# Nanobody mutations at the interface with an AlpA family regulator

Target, an AlpA family phage regulatory protein from Stenotrophomonas: MGAAENIPEILLKLEQVEAQTGMKKSYIYREMEKGTFPPRHKVGGGTRWYQSDVQRWIHARRRAPMWTPENAVQVAANCDGSGS

Starting nanobody, numbered sequentially: QVQLVESGGGLVQAGGSLRLSCAASGRTSSIKAMAWFRQAPGKEREFVAAVNWKGSTRYADSVKGRFTISRDNAKNTVFLQMNSLKPEDTAVYYCAASRRDYIMALRGFYDYWGQGTQVTVSS

In silico complex, binder last:
């Protein structure tokens, strides 16, 4: 039981997604089409991403070996954690 | 508070077929999407197919045309019909479920996982 259940969701504009992930628009949109980046949502007059989705995506990348050509398998089943 | 139980795995000859089932129990009203992943020895767990509660699907390129995913929404059960099986399909197949209705090909976006069922395709 963690504080994560009570953290309000934040809606991010593309510029904020780029800032948090370090990825550019073209990469983000390409990965969304492949199902490997969380989808955007239309909110009011603009496109937004849920911060919880973007942070989950970032977290999943931290667990992958950044340099090894054969990725270590596996972590996904164990990565649905709190933000600890 | 959701349990996933896979069944239907086994040994089959190349060119054959198997049908996997995954039954969800517990607080299943929160489940919006269900998926299959697989993991061969020495390889990373990879996405196979997913379906959401509205019937949208996604398939890995390696299984398109051979595998069909379906869901019985009333019973929170997902099926994977695997036809034209090849030796490279040999793996432990895992059922996964998400509380989000959009379909991700990344294992990190699935909230619940089964223990897996072995599929072995012999030549």
């Amino acid at each position: 039981m963690g504080a994560a259940e009570n953290i309000p969701e934040i809606l991010l504009k593309l510029e904020q997604v780029e800032a948090q992930t370090g990825m550019k628009k073209s990469y983000i949109y390409r990965e969304m089409e492949k199902g490997t980046f969380p989808p955007r949502h239309k909110v009011g007059g603009g496109t937004r991403w849920y911060q919880s989705d973007v942070q989950r995506w970032i977290h999943a990348r931290r667990r992958a070996p950044m340099w090894t050509p054969e990725n270590a398998v596996q972590v996904a089943a164990n990565c649905d954690g709190s933000g600890s | 508070q959701v349990q996933l139980v896979e069944s239907g795995g086994g040994l089959v000859q190349a060119g054959g077929s198997l049908r996997l089932s995954c039954a969800a129990s517990g607080r299943t009203s929160s489940i919006k999407a269900m998926a299959w992943f697989r993991q061969a020895p020495g390889k990373e767990r990879e996405f196979v197919a997913a379906v959401n509660w509205k019937g949208s699907t996604r398939y890995a390129d390696s299984v398109k045309g051979r595998f069909t995913i379906s869901r019985d929404n009333a019973k929170n059960t997902v099926f994977l019909q695997m036809n034209s099986l090849k030796p490279e399909d040999t793996a432990v197949y895992y059922c996964a479920a998400s509380r989000r209705d959009y379909i991700m090909a990344l294992r990190g976006f699935y909230d619940y996982w089964g223990q897996g069922t072995q599929v072995t395709v012999s030549s």

Every structure and binding outcome here was computed, and none was measured.

## CDR2 and the CDR3 loop

Trial 1 introduced p.Trp53Arg + p.Gly108Ala, and the variant was predicted to bind far more tightly than the starting design. Binder position 53, in CDR2, had no stable target contact before or after, while position 108, in CDR3, kept its backbone hydrogen bond to target Arg56. The pose shifted, but these contacts explained neither the gain nor which mutation caused it. This variant became the incumbent.

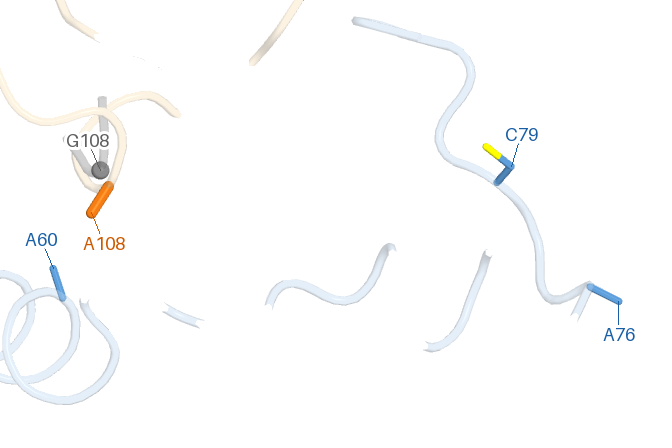
The p.Gly108Ala site with target Ala60, Ala76 and Cys79, in the close-up colours of gray for the old side chain, orange for the new and blue for the target. Each close-up shows one of several predicted models, with close polar atoms joined by dashes; some don't hold up in repeat predictions, and the text doesn't count them.

In trial 2, p.Phe109Trp left predicted binding about unchanged. Despite a shifted pose, tryptophan lay against the same target residues as phenylalanine: Pro38, Asp53, Arg56 and Trp57. Binder Tyr102 gained a hydrogen bond to target His41, and binder Arg99 moved away from the like-charged target Arg56. The site apparently accepted a larger aromatic ring without rewarding it, and the incumbent kept Phe109.

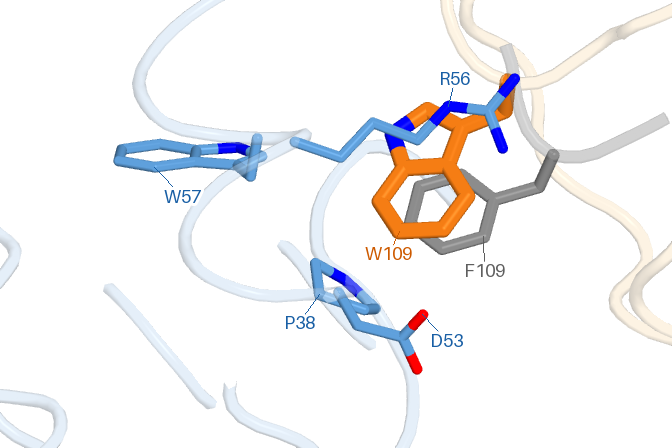
The p.Phe109Trp site with target Pro38, Asp53, Arg56 and Trp57.

With p.Met104Gly + p.Ala105Pro, the trial 3 variant was predicted to bind much more weakly. Binder Met104 had covered target Thr36, Phe37 and Pro38, whereas glycine only grazed Gly35. Proline, which has no amide hydrogen, rested on target Gly35 and Thr36 but lacked alanine's backbone-to-backbone hydrogen bond with Gly35. Either loss could have mattered, and the pose also moved.

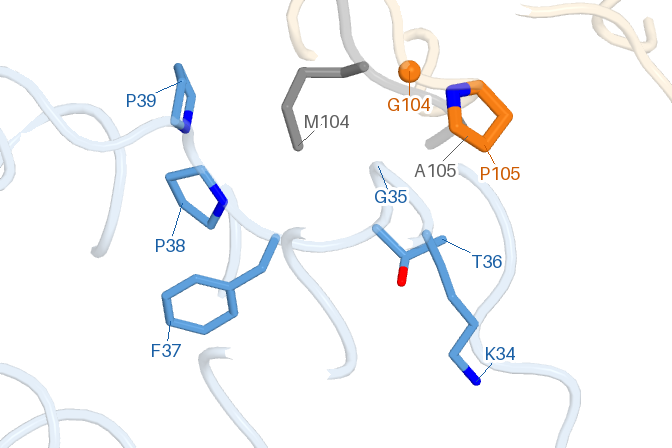
The p.Met104Gly + p.Ala105Pro sites with target residues Lys34 to Pro39.

Trial 4 tested p.Tyr110Thr, which was also predicted to bind far more weakly and gave no reliable pose. Binder Tyr110 had only brushed target Arg56, so direct contacts did not explain the result. Its ring may have helped to support the CDR3 loop.

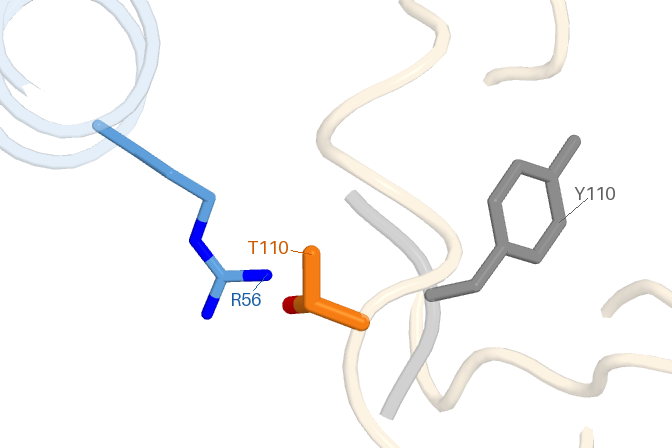
The p.Tyr110Thr variant laid onto the earlier pose, with target Arg56.

## Target Asp53, Arg56 and the neighbouring loop

The trial 5 variant, p.Arg100Gln, was predicted to bind more tightly. Binder Arg100 had formed a salt bridge with target Asp53 while sitting near the positive Arg56. Neutral glutamine hydrogen-bonded to Asp53 without that repulsion, which plausibly outweighed losing the salt bridge. Binder Tyr102 also gained a hydrogen bond to target His41, while binder Ala108 lost its backbone bond to Arg56. The new incumbent carried Gln100 alongside Arg53 and Ala108.

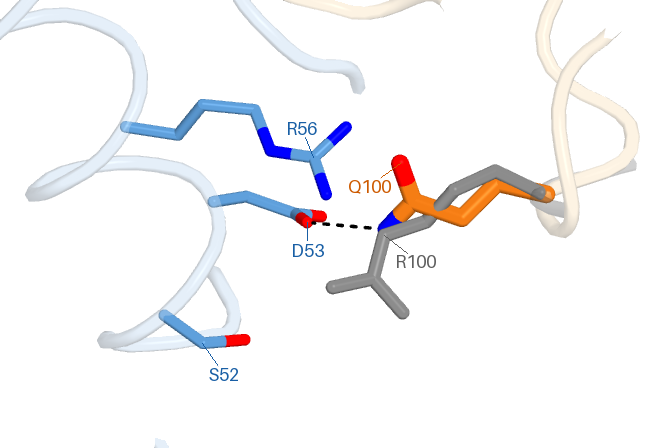
The p.Arg100Gln site with target Ser52, Asp53 and Arg56.

Trial 6 made p.Leu106Val, and much weaker binding was predicted. Binder Leu106 had rested against target Thr36, but the valine variant could not be placed with confidence. Shorter and branched nearer the backbone, valine may have lacked the reach or disturbed the loop's shape.

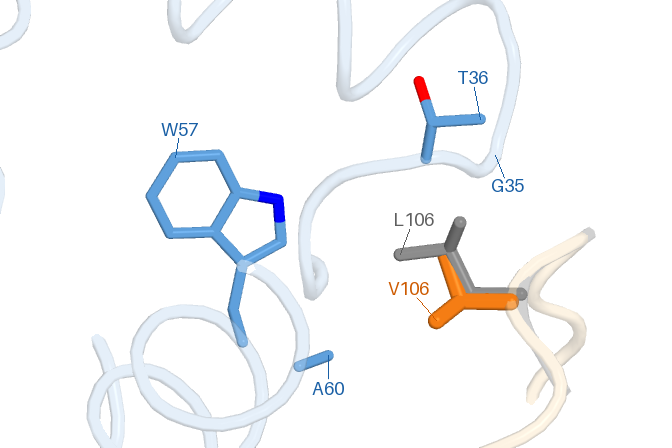
The p.Leu106Val variant laid onto the earlier pose, with target Gly35, Thr36, Trp57 and Ala60.

In trial 7, p.Phe109Leu was predicted to bind far more weakly, again without a dependable pose. Leucine retained hydrophobicity but removed the flat ring that had spanned target Pro38, Asp53, Arg56 and Trp57. Since tryptophan had been tolerated, the site seemed to need a broad aromatic surface.

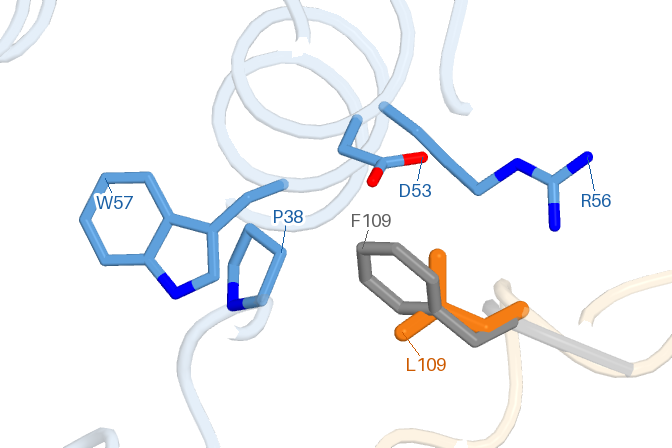
The p.Phe109Leu variant laid onto the earlier pose, with target Pro38, Asp53, Arg56 and Trp57.

Trial 8 combined p.Gln100Arg + p.Ala105Gly and was predicted to bind much more weakly. Arginine restored both the salt bridge to target Asp53 and the like-charge approach to Arg56. Glycine kept the backbone bond to target Gly35 but lost alanine's packing there. In the shifted pose, binder Tyr102 lost its bond to target His41 and its packing on Asp53. The direction agreed with trial 5, although the glycine may have contributed.

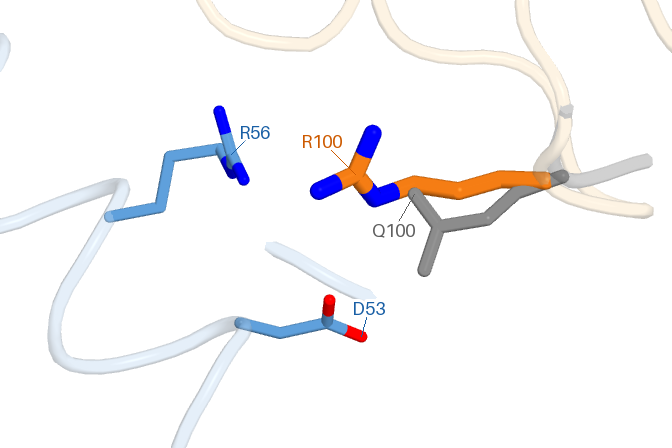
The p.Gln100Arg site with target Asp53 and Arg56, the old binder laid onto the new pose.

## The aromatic residues of CDR3 and their neighbours

For p.Tyr102Phe, in trial 9, the prediction was far weaker binding, with no credible pose. Binder Tyr102 had lain against target Pro39, His41 and Asp53 and hydrogen-bonded to the latter two. Only the hydroxyl was removed, which suggested that those bonds were important in seating the ring.

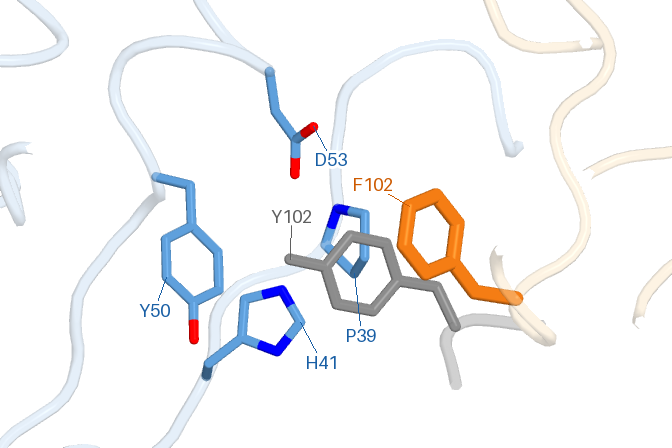
The p.Tyr102Phe site with target Pro39, His41, Tyr50 and Asp53.

The trial 10 pair, p.Phe109Tyr + p.Asp111Asn, was predicted to bind much more weakly. Tyrosine hydrogen-bonded to the backbone of target Asp53 and Trp57, but of phenylalanine's packing partners it retained only Arg56. Asparagine lost aspartate's salt bridge to Arg56 and found no lasting contact. The pose changed, and binder Tyr102 lost its bond to target His41. A hydroxyl in a largely nonpolar site, the missing charge, or both could have been responsible.

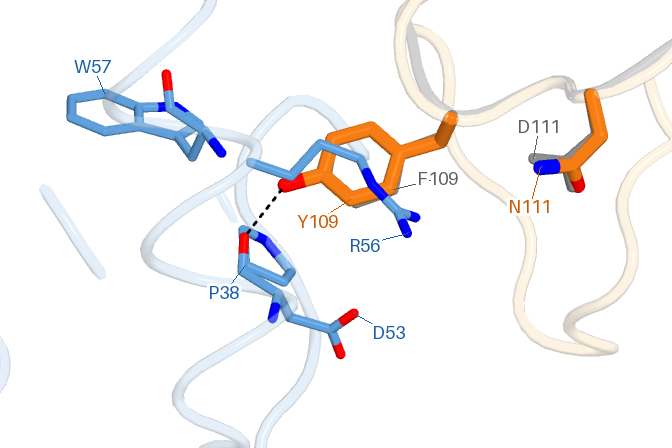
The p.Phe109Tyr + p.Asp111Asn sites with target Pro38, Asp53, Arg56 and Trp57, the old binder laid onto the new pose.

Trial 11 introduced p.Phe109Leu + p.Asp111Ser, for which binding was predicted to be far weaker and the pose was unresolved. The pair removed both the ring and the negative charge that had engaged target Arg56. Leucine alone had already caused a large predicted loss, so serine's effect remained unknown.

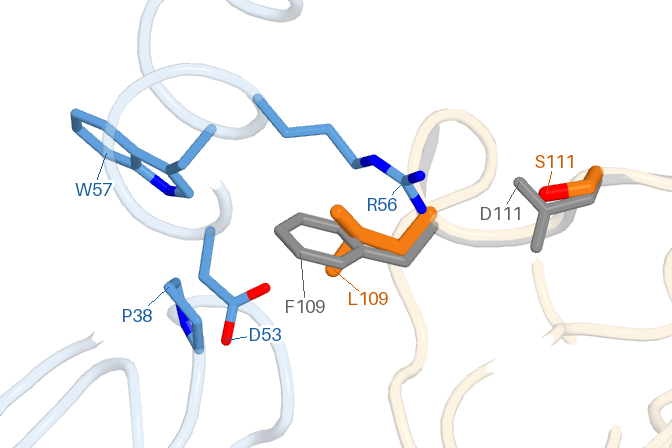
The p.Phe109Leu + p.Asp111Ser variant laid onto the earlier pose, with target Pro38, Asp53, Arg56 and Trp57.

In trial 12, p.Tyr102Leu + p.Ala108Gly was predicted to bind much more weakly. Leucine still touched target Pro39 but lost tyrosine's packing and hydrogen bonds with His41 and Asp53. Alanine had lightly touched target Arg56 and Ala60. In the altered pose, both Gly108 and binder Phe109 made backbone bonds to Arg56, which apparently did not compensate. The two mutations' effects were not separated.

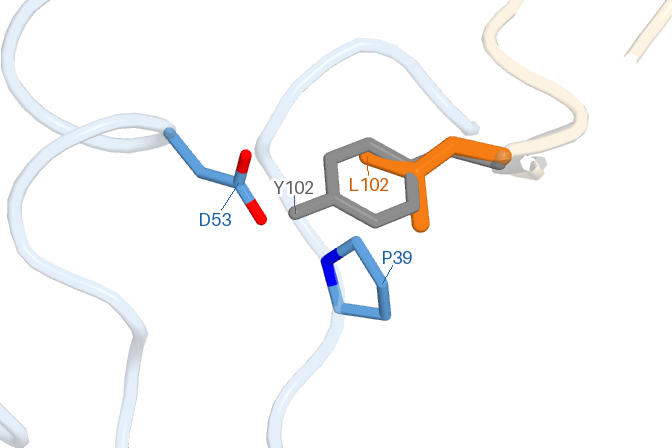
The p.Tyr102Leu site with target Pro39 and Asp53, the old binder laid onto the new pose.

Trial 13 paired p.Arg107Glu + p.Phe109Leu, and predicted binding was far weaker. Binder position 107 made no persistent target contact with either charge. Leucine packed against target Arg56 and formed a backbone bond to it, but lost the contacts with Pro38, Asp53 and Trp57. That reduced coverage fitted trial 7 and left the charge reversal's contribution unclear.

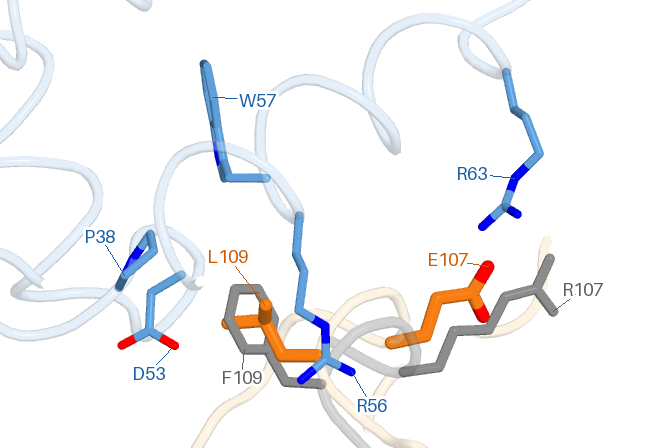
The p.Arg107Glu + p.Phe109Leu sites with target Pro38, Asp53, Arg56, Trp57 and Arg63.

With p.Ala108Thr + p.Tyr110Asn, trial 14 was predicted to bind much more weakly and yielded no trustworthy pose. Both original residues had only skimmed target Arg56, with alanine also grazing Ala60, so contacts offered little explanation. As in trial 4, removing the binder's Tyr110 ring may have unsettled CDR3, though threonine could also have played a part.

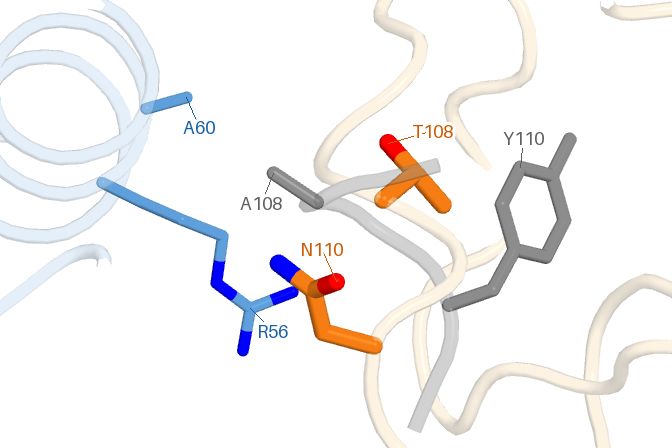
The p.Ala108Thr + p.Tyr110Asn variant laid onto the earlier pose, with target Arg56 and Ala60.

## Around target Gly35 and Ala60

The trial 15 variant, p.Arg58Gly + p.Tyr102Asp, was predicted to bind far more weakly, and its pose was uncertain. Binder Arg58, in CDR2, had hydrogen-bonded to the backbone of target Glu33 and Lys34 and lain along Lys34 and Gly35. Glycine removed that side chain, while aspartate replaced the Tyr102 ring with a negative charge that would face target Asp53. Either change might have sufficed.

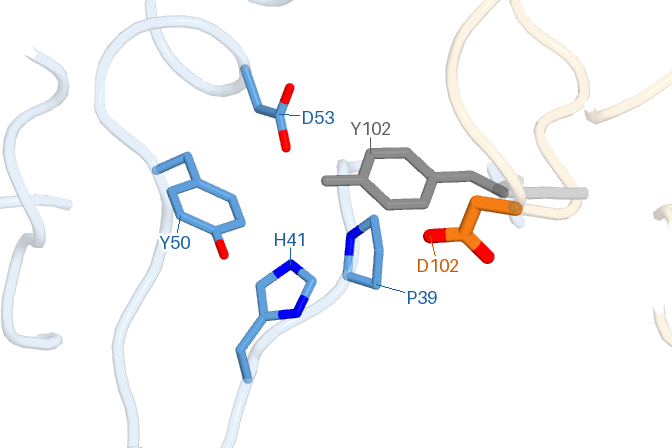
The p.Tyr102Asp site, with the variant laid onto the earlier pose beside target Pro39, His41, Tyr50 and Asp53.

Much weaker binding was predicted for p.Leu106His in trial 16. Histidine lost leucine's packing on target Thr36 and made only glancing contact with Gly35 and Ala60. As the pose shifted, binder Arg58 stopped packing on target Lys34, and binder Phe109 on target Asp53. Together with the valine result, this suggested that leucine's length and nonpolar shape both suited the site.

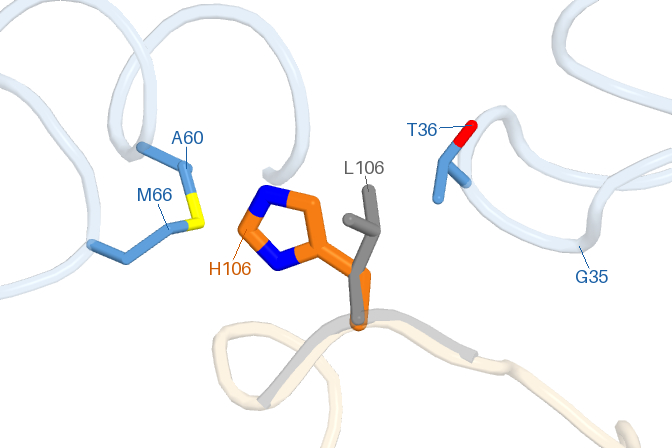
The p.Leu106His site with target Gly35, Thr36, Ala60 and Met66, the old binder laid onto the new pose.

Trial 17 tested p.Ala108Gly alone, which was predicted to bind far more weakly. Glycine exchanged alanine's light contacts with target Arg56 and Ala60 for a backbone bond to Arg56. The pose moved, breaking the hydrogen bonds from binder Gln100 to target Asp53 and from binder Tyr102 to target His41. Alanine's methyl group may have restrained the loop, which would also fit trials 1 and 12.

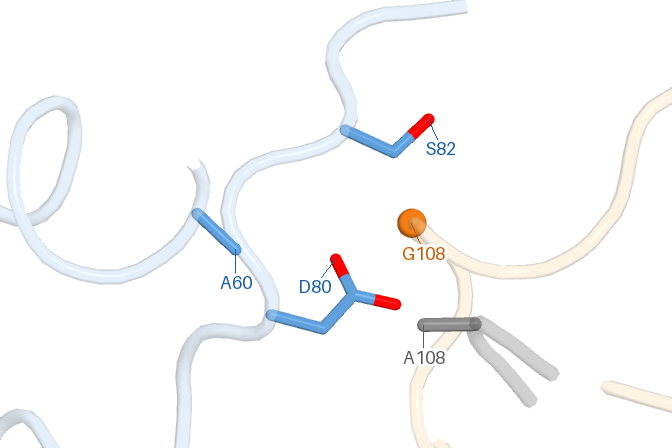
The p.Ala108Gly site with target Ala60, Asp80 and Ser82.

## The interface as a whole

The best design was the trial 5 incumbent, carrying p.Trp53Arg + p.Arg100Gln + p.Gly108Ala. It had a confidently modelled interface and was predicted to bind far more tightly than the starting nanobody.

Its sequence: QVQLVESGGGLVQAGGSLRLSCAASGRTSSIKAMAWFRQAPGKEREFVAAVNRKGSTRYADSVKGRFTISRDNAKNTVFLQMNSLKPEDTAVYYCAASRQDYIMALRAFYDYWGQGTQVTVSS

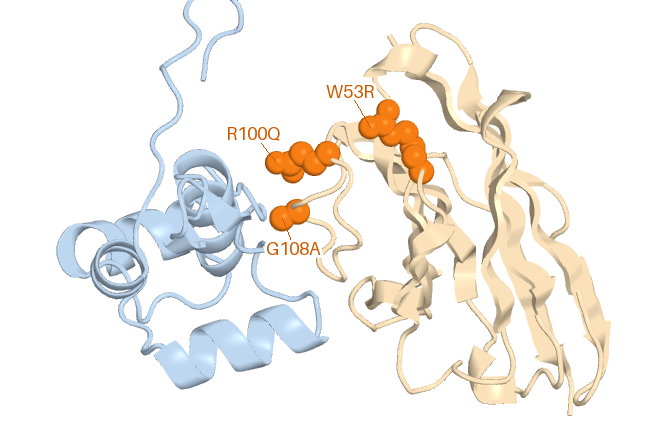
The whole final complex, with the target pale blue, the binder pale orange and side chains that differ from the start as orange spheres.

Against this target, the predictions favored an interface carried mainly by CDR3. Binder position 109 called for phenylalanine or tryptophan over target Pro38, Asp53, Arg56 and Trp57. Position 102 called for tyrosine, with its ring on target Pro39 and its hydroxyl available to His41 and Asp53. Neutral glutamine was preferred to arginine at 100, where target Asp53 and Arg56 lie close together. Leucine suited 106, against target Thr36, while Ala108 and Tyr110 were favored despite little direct contact, perhaps for shaping the loop.

Binder Arg58, Met104 and Ala105 engaged the target's Glu33 to Pro38 stretch, and binder Asp111 paired with target Arg56. Keeping them was consistent with the predictions, but they were changed only in pairs, and binder Arg53 was likewise never isolated. The predictions argued against removing the hydroxyl at 102, against leucine at 109, valine or histidine at 106, glycine at 108 and threonine at 110, and against a positive charge at 100 beside the target's Arg56.